The target is Universal stress protein F from Alphaproteobacteria.

Target sequence: MFKKIMAPVDLAHMDRLEKALKCTADLAKHYDAEVIFVGVTSSTPSSMAHTPAEYAEKLDAFAKDQGSANGFTASGDALVSHDPSSDVDDILLKAVKDTGADLVVMASHVPNIMDYVWPSNGGKIAEHAECSVMVVRT

Starting binder sequence: GLFDGYDPSIEFVDEDPSISMERYHVYVDDDIVILELYNVPYRGLAAKPRAPEDKIELTVYLAPGYSKEEIVDLARVLGVKVVKLVEEERAR

Backbone model:
């Protein structure tokens, strides 16, 4: 059913993602799907990472730990935001297309998650129409 | 394995043709409505169906093209997952 799962993560607030991560792992094992953990980082230094490259290393280490601990293939995809209040939805929407994911697994406490995956402006690419979304309540 | 101790069922609930939406409930235990499955062929602002308030841990918006057999298999996987999440919540 699913071959590639995109799982957006917030490395600064992993305590909010526990249920979504468990669902991702179980689905990946059941369907033998690969998982792409997508993290969005700032172009400017933060307490999480001084550079996007440092963030990408942390995300990759996280993805490897999840995959080895749960028995699925995993990778990290670190994406850069210049204005997290306004561009994260476009970044995640592009990531769905670029990864070729057929399922996105997201936590429900992230505002406007559905708007991030499916654009609200009425324009629609056929690839977006074929991507499923699971929302996990926290 | 994954279905040990559980035999979920899928019930067609309703449809809204104005937004091309079909709604299914998954029952894993007689006391639990666990999952809303929305078979929504078109995704837009008008395609944001509401889920029931209680006992819902997961909502799934499926892209078009999956068979009923695939939807049933997914419902069984997710039904077991929701029961396990509720059990973990009670153990805390």
């Amino acid at each position: 059913m699913f071959k590639k799962i995109m799982a957006p993560v917030d490395l600064a607030h992993m305590d909010r993602l526990e249920k979504a991560l468990k669902c991702t792992a179980d689905l990946a094992k059941h369907y033998d799907a690969e998982v792409i953990f997508v993290g969005v980082t700032s172009s400017t230094p933060s307490s999480m990472a001084h550079t996007p490259a440092e963030y990408a290393e942390k995300l990759d280490a996280f993805a490897k730990d999840q995959g080895s601990a749960n028995g699925f293939t995993a990778s990290g995809d670190a994406l850069v935001s210049h204005d997290p209040s306004s561009d994260v939805d476009d970044i995640l929407l592009k990531a769905v297309k670029d990864t070729g994911a057929d399922l996105v697994v997201m936590a429900s406490h992230v505002p406007n998650i559905m708007d991030y995956v499916w654009p609200s402006n009425g324009g629609k690419i056929a690839e977006h129409a074929e991507c499923s979304v699971m929302v996990v309540r926290t | 394995g994954l279905f040990d101790g559980y035999d979920p069922s899928i019930e067609f609930v309703d449809e809204d043709p104005s937004i091309s939406m079909e709604r299914y409930h998954v029952y894993v235990d007689d006391d639990i409505v666990i999952l809303e499955l929305y078979n929504v062929p078109y995704r837009g602002l008008a395609a944001k169906p509401r889920a029931p308030e209680d006992k819902i841990e997961l909502t799934v918006y499926l892209a078009p093209g999956y068979s009923k057999e695939e939807i049933v298999d997914l419902a069984r996987v997710l039904g077991v997952k929701v029961v396990k999440l509720v059990e973990e919540e009670r153990a805390r």

All structures here are computed rather than measured, so read every effect on binding as a prediction.

Step 1. What happens when the binder takes P to A at loop position 52 and K to R at helix position 84?

Result: The pair is predicted to boost binding and becomes the running best. Neither position has a steady target contact before or after, so the benefit may be indirect. The binder shifts, bringing its Y42 against target C23 and into a hydrogen bond with target D26, while its L78 leaves target L27.

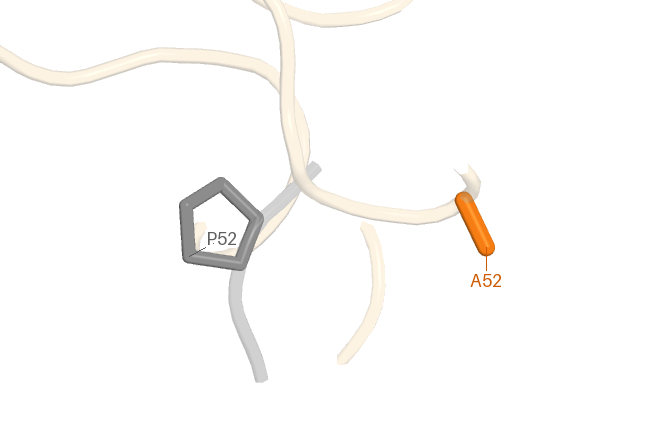
P to A at position 52, with the old binder laid onto the new pose; close-ups show old side chains gray, new ones orange and target residues blue, though none is near enough here. In every panel, a dashed line is a polar contact in that particular model; the text follows the consensus of the predictions, so the two can differ.

Step 2. How does the running best respond to L to V at strand position 45 and A to P at loop position 63?

Result: The modelled interaction gets much weaker, and no reliable pose emerges. Binder L45 had rested against target E18, K19 and K22, and the binder's A63 backbone had hydrogen-bonded to target S132. Valine's shorter reach or proline's missing amide hydrogen could be responsible.

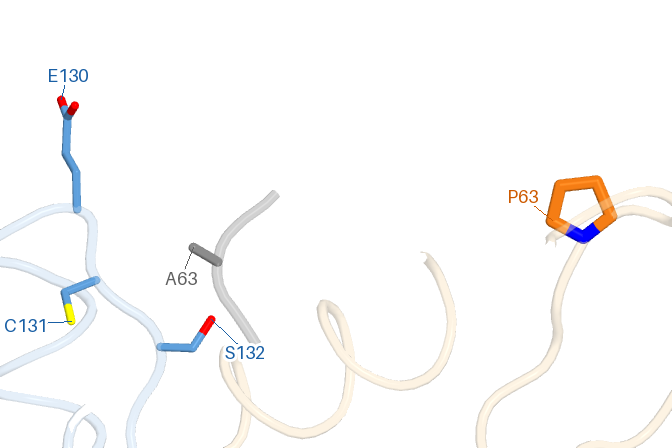
A to P at position 63, laid onto the earlier pose beside target E130, C131 and S132.

Step 3. What if A to P at position 63 comes with Y to F at strand position 61?

Result: These swaps are predicted to diminish binding greatly. In a shifted pose, binder residue 61 keeps its backbone bond to target V133, but packs against target A126 and V133 instead of G122 and G123. The proline touches target C131 and S132 without alanine's hydrogen bond, a loss that may contribute to both proline results.

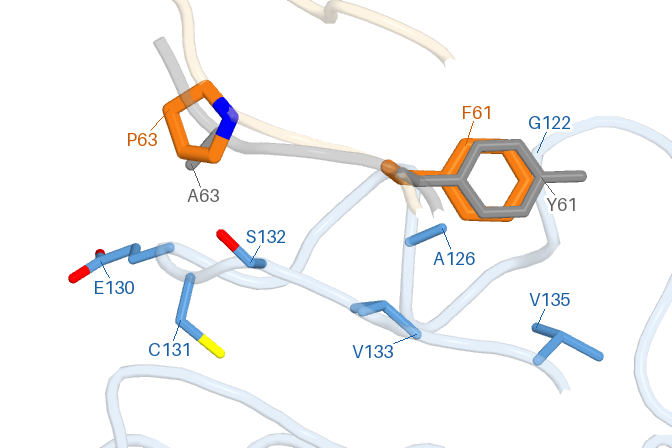
Y to F at position 61 and A to P at position 63, near target G122, A126, C131, S132 and V133.

Step 4. What follows from Y to H at position 61 and L to R at helix position 74?

Result: Predicted binding drops sharply, and the binder cannot be placed with confidence. Its Y61 had lain against target G122 and G123, and its L74 against target M1 and F2. Arginine's charge probably suits that greasy patch poorly, though the smaller histidine may also matter.

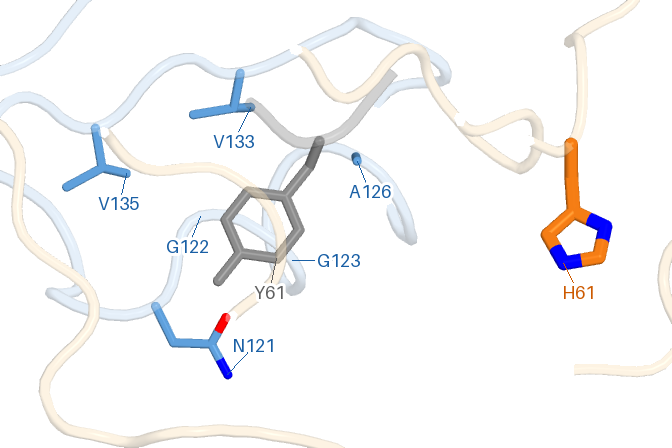
Y to H at position 61, laid onto the earlier pose near target G122, G123 and V133.

Step 5. How about R to F at strand position 50 and I to Y at loop position 56?

Result: The modelled interaction becomes far weaker. The local contacts do not explain this: phenylalanine removes a positive charge near target R137, and tyrosine reaches target K19, C23 and V136 where isoleucine only grazed R137. The cost may lie in the accompanying shift, which separates binder Y42 from target C23 and D26.

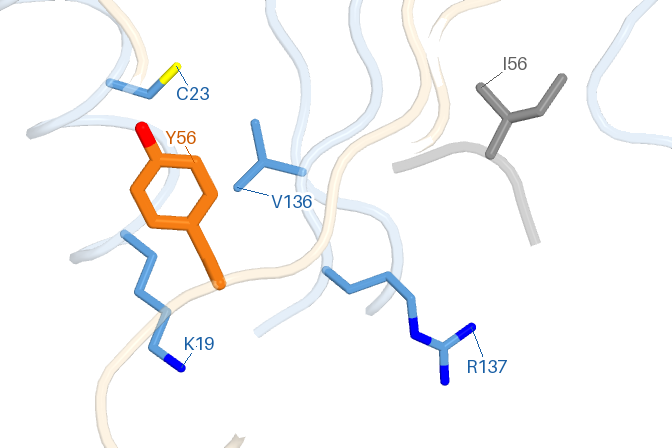
I to Y at position 56, overlaid in the new pose with target K19, C23, V136 and R137.

Step 6. What do Y to F at loop position 42 and A to I at strand position 47 do?

Result: Together they are predicted to diminish binding markedly. Phenylalanine lacks the hydroxyl that likely bonded to target D26, and in the shifted pose it also loses the packing against target K22 and C23. Binder A47 had only brushed target K19 and R137, and isoleucine finds no lasting contact.

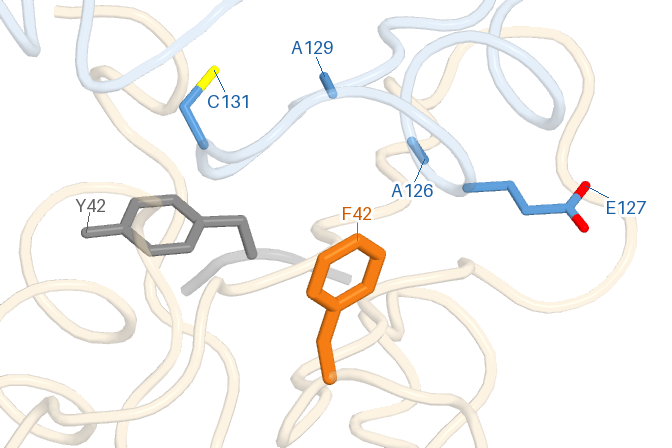
Y to F at position 42, overlaid in the new pose with target A126, E127, A129 and C131.

Step 7. What is the effect of L to K at position 45 and T to V at strand position 59?

Result: The modelled interaction gets weaker. Lysine gives up leucine's packing against target E18, K19 and K22, perhaps repelled by those lysines, and the binder moves, losing its Y42 contacts. Valine preserves the backbone bond to target V135.

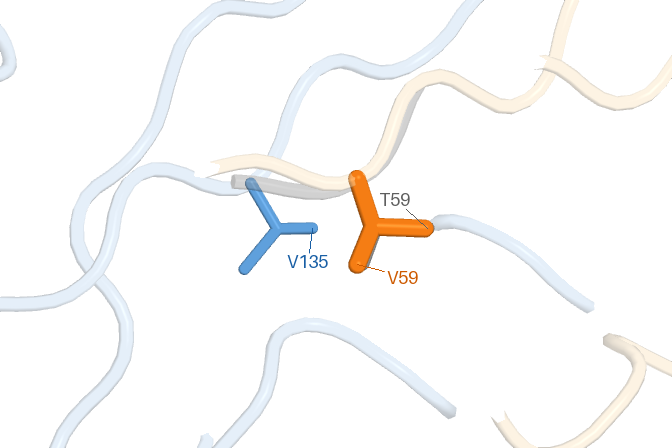
T to V at position 59, beside target V135.

Step 8. What comes of P to A at strand position 49 and V to E at helix position 80?

Result: The pair is predicted to boost binding greatly and joins the step 1 swaps in the running best. Neither site holds a steady target contact, before or after. The binder repositions: its R43 hydrogen-bonds to the backbone of target A126 and C131, and its L58 meets target C23. Binder Y42 lets go of target C23 and D26, and binder L62 loses its packing against target M1. Removing proline may relax the strand, but neither swap can be credited alone.

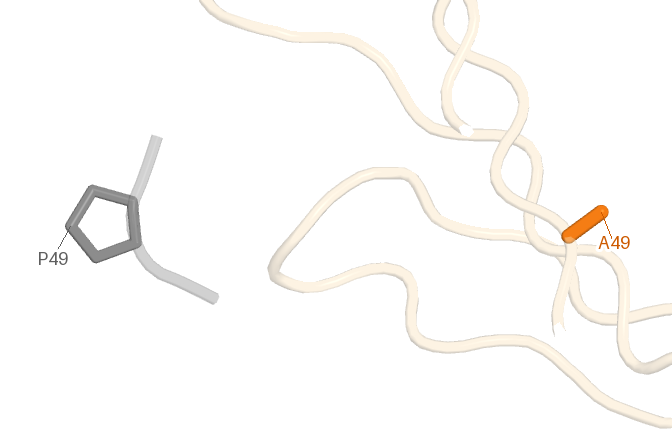
P to A at position 49, overlaid in the new pose, with no target residue near enough to draw.

Step 9. How does the binder fare with R to E at strand position 43 and T to V at position 59?

Result: Its modelled interaction gets much weaker. Valine again keeps the backbone bond to target V135, but glutamate loses arginine's bonds to target A126 and C131, plausibly because it cannot donate hydrogen bonds to backbone carbonyls.

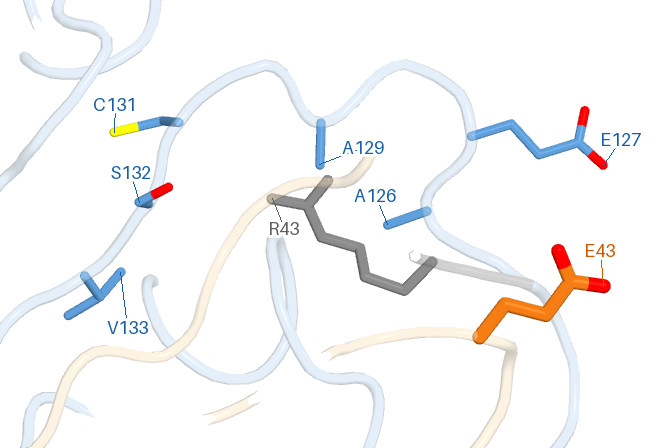
R to E at position 43, near target A126, E127 and C131.

Step 10. What about T to F at position 59 and L to W at loop position 62?

Result: Predicted binding falls steeply. Phenylalanine retains the backbone bond to target V135 and adds contact with target V117, while tryptophan, like leucine, merely skims target M1 and S132. Binder Y61 loses its packing against target V135, as does binder K81 against target K22 and C23, suggesting that the added bulk disturbs the fit elsewhere.

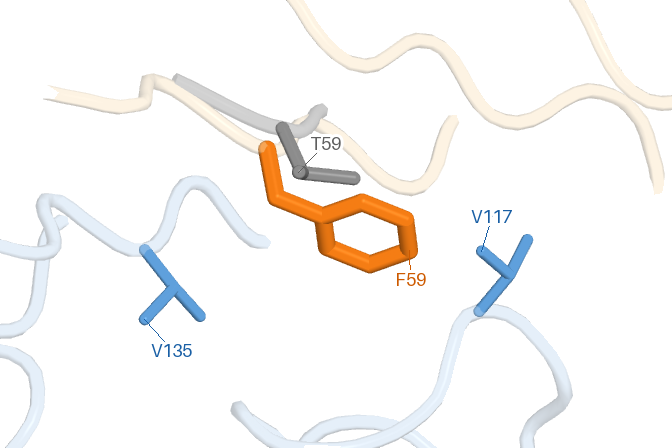
T to F at position 59, with target V117 and V135.

Step 11. Where do R to V at position 43 and K to S at loop position 55 lead?

Result: They are predicted to diminish binding substantially. Valine rests against target W118, but its side chain cannot replace arginine's hydrogen bonds, a likely cost. Binder residue 55 stays at the fringe of target R137 and T138. Elsewhere, binder R84 loses a salt bridge to target D26.

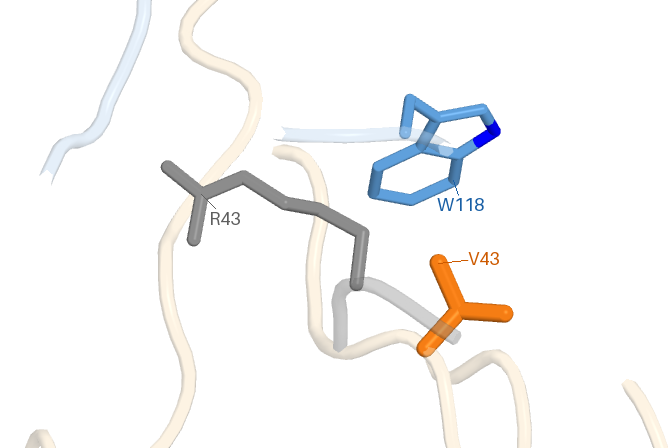
R to V at position 43, overlaid in the new pose with target W118.

Step 12. What happens with V to N at position 77 and L to R at position 85, both in the helix?

Result: The modelled interaction is far weaker, with no dependable pose. Binder V77 had leaned on target H30, and binder L85 on target K19 and K22. Polar asparagine may pack less well, and arginine would put positive charge beside those lysines.

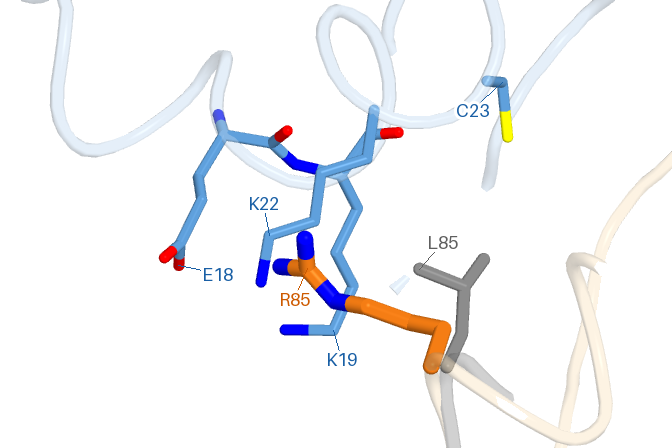
L to R at position 85, laid onto the earlier pose near target E18, K19, K22 and C23.

Step 13. How do V to K at strand position 60 and E to Q at helix position 89 play out?

Result: Binding is predicted to diminish sharply, and the binder's placement becomes uncertain. Its V60 had packed against target M134, a nonpolar neighbour unlikely to welcome lysine. Its E89 had formed a salt bridge with target K19, which neutral glutamine cannot reproduce.

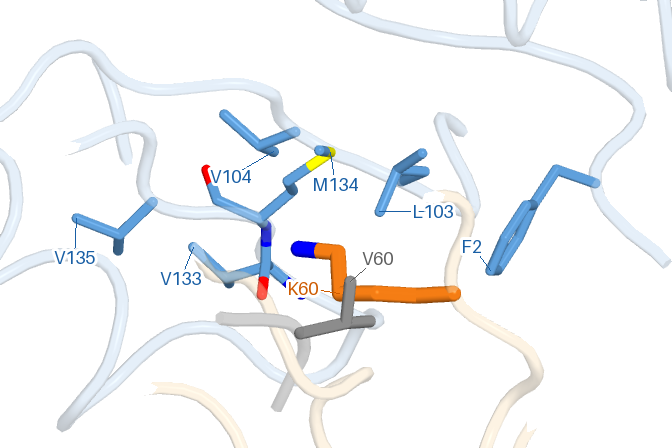
V to K at position 60, laid onto the earlier pose near target F2, V133, M134 and V135.

Step 14. What if the loops take Y to S at position 66 and R to Y at position 92?

Result: A much weaker modelled interaction follows. The ring of binder Y66 had covered target M1 and F2, whereas serine scarcely reaches M1. Tyrosine at 92 removes a like charge near target K19 and K22, but also the salt bridge to target E18. Both the lost packing and the lost bridge could matter.

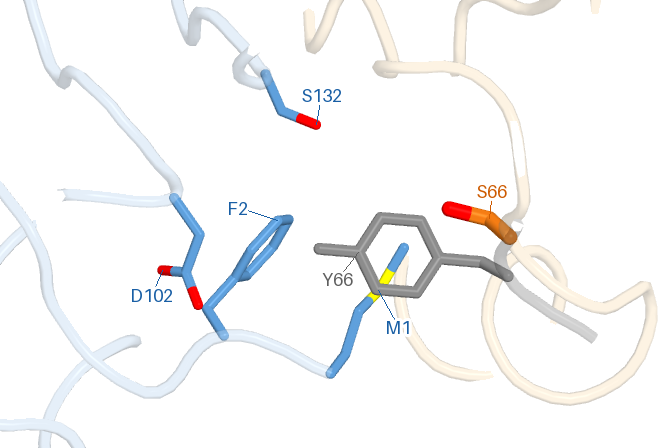
Y to S at position 66, with target M1, F2, D102 and S132.

Step 15. What do T to G at position 59 and K to I at helix position 81 bring?

Result: The swaps are predicted to diminish binding greatly. Glycine keeps the backbone bond to target V135 but may loosen the strand. Isoleucine still packs against target C23 and D26 and exchanges target K22 for L27, yet forfeits the salt bridge to D26.

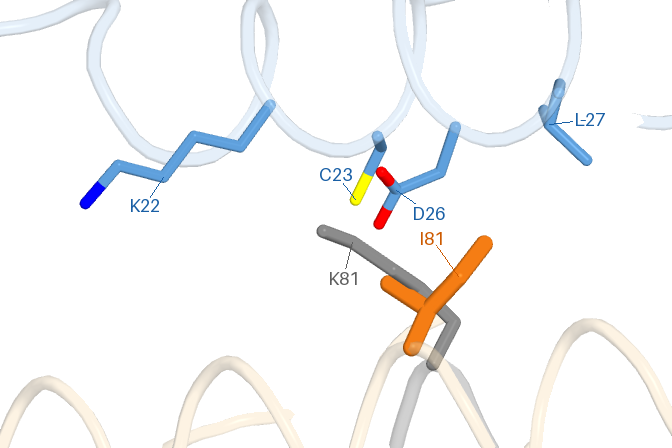
K to I at position 81, with target K22, C23, D26 and L27.

Step 16. How does the design respond to K to R at position 81 and L to M at position 85?

Result: Predicted binding is essentially unchanged, and the running best stays. Arginine keeps the salt bridge to target D26, and methionine stays against target K19. Both leave target K22, which binder E88 now packs against. Conserving charge and nonpolar character probably explains the tolerance.

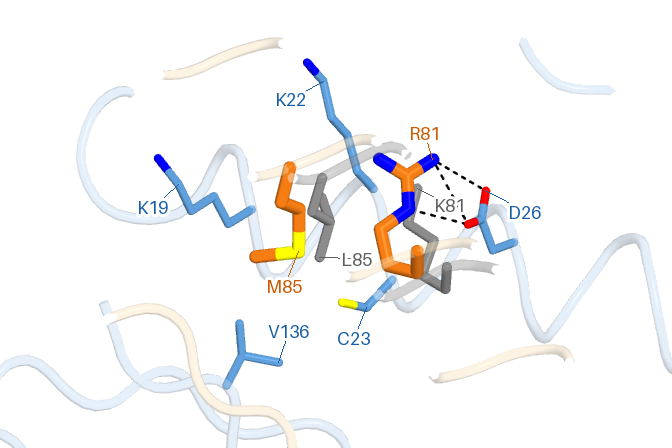
K to R at position 81 and L to M at position 85, near target K19, K22, C23 and D26.

The best design overall comes from step 8 and is predicted to bind far better than the start. It carries P to A at positions 49 and 52, V to E at position 80 and K to R at position 84.

Final binder sequence: GLFDGYDPSIEFVDEDPSISMERYHVYVDDDIVILELYNVPYRGLAAKARAAEDKIELTVYLAPGYSKEEIVDLARVLGEKVVRLVEEERAR

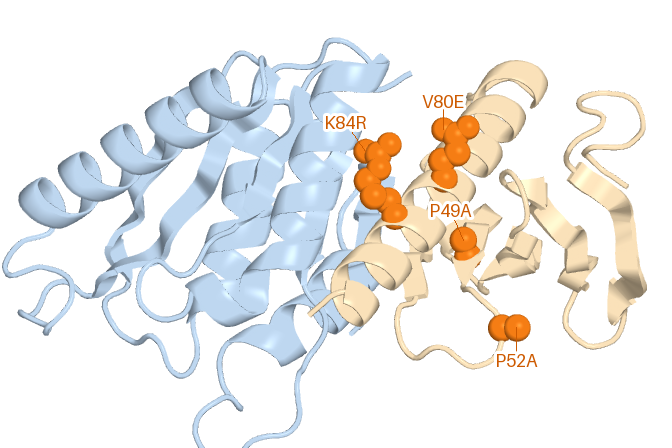
The whole final complex, with the target pale blue, the binder pale orange and side chains that differ from the start as orange spheres.

For this target, the predictions favor a binder strand whose residues 57, 59 and 61 pair backbone to backbone with target R137, V135 and V133, followed by binder A63 bonding to target S132. They favor nonpolar binder side chains at 58 and 60 against target M134, an aromatic ring at 66 and leucine at 74 by target M1, and valine at 77 by target H30.

Around this core, they favor arginine at binder position 43 for the target's backbone, positive charge at 81 and 84 for target D26, and a nonpolar residue at 85 with acidic ones at 88 and 89 for target K19 and K22. They argue against proline at binder position 63, positive charge at 60, 74 or 85, and replacing threonine at 59 with valine, phenylalanine or glycine. Because every swap came paired with another, each single-position preference remains an inference.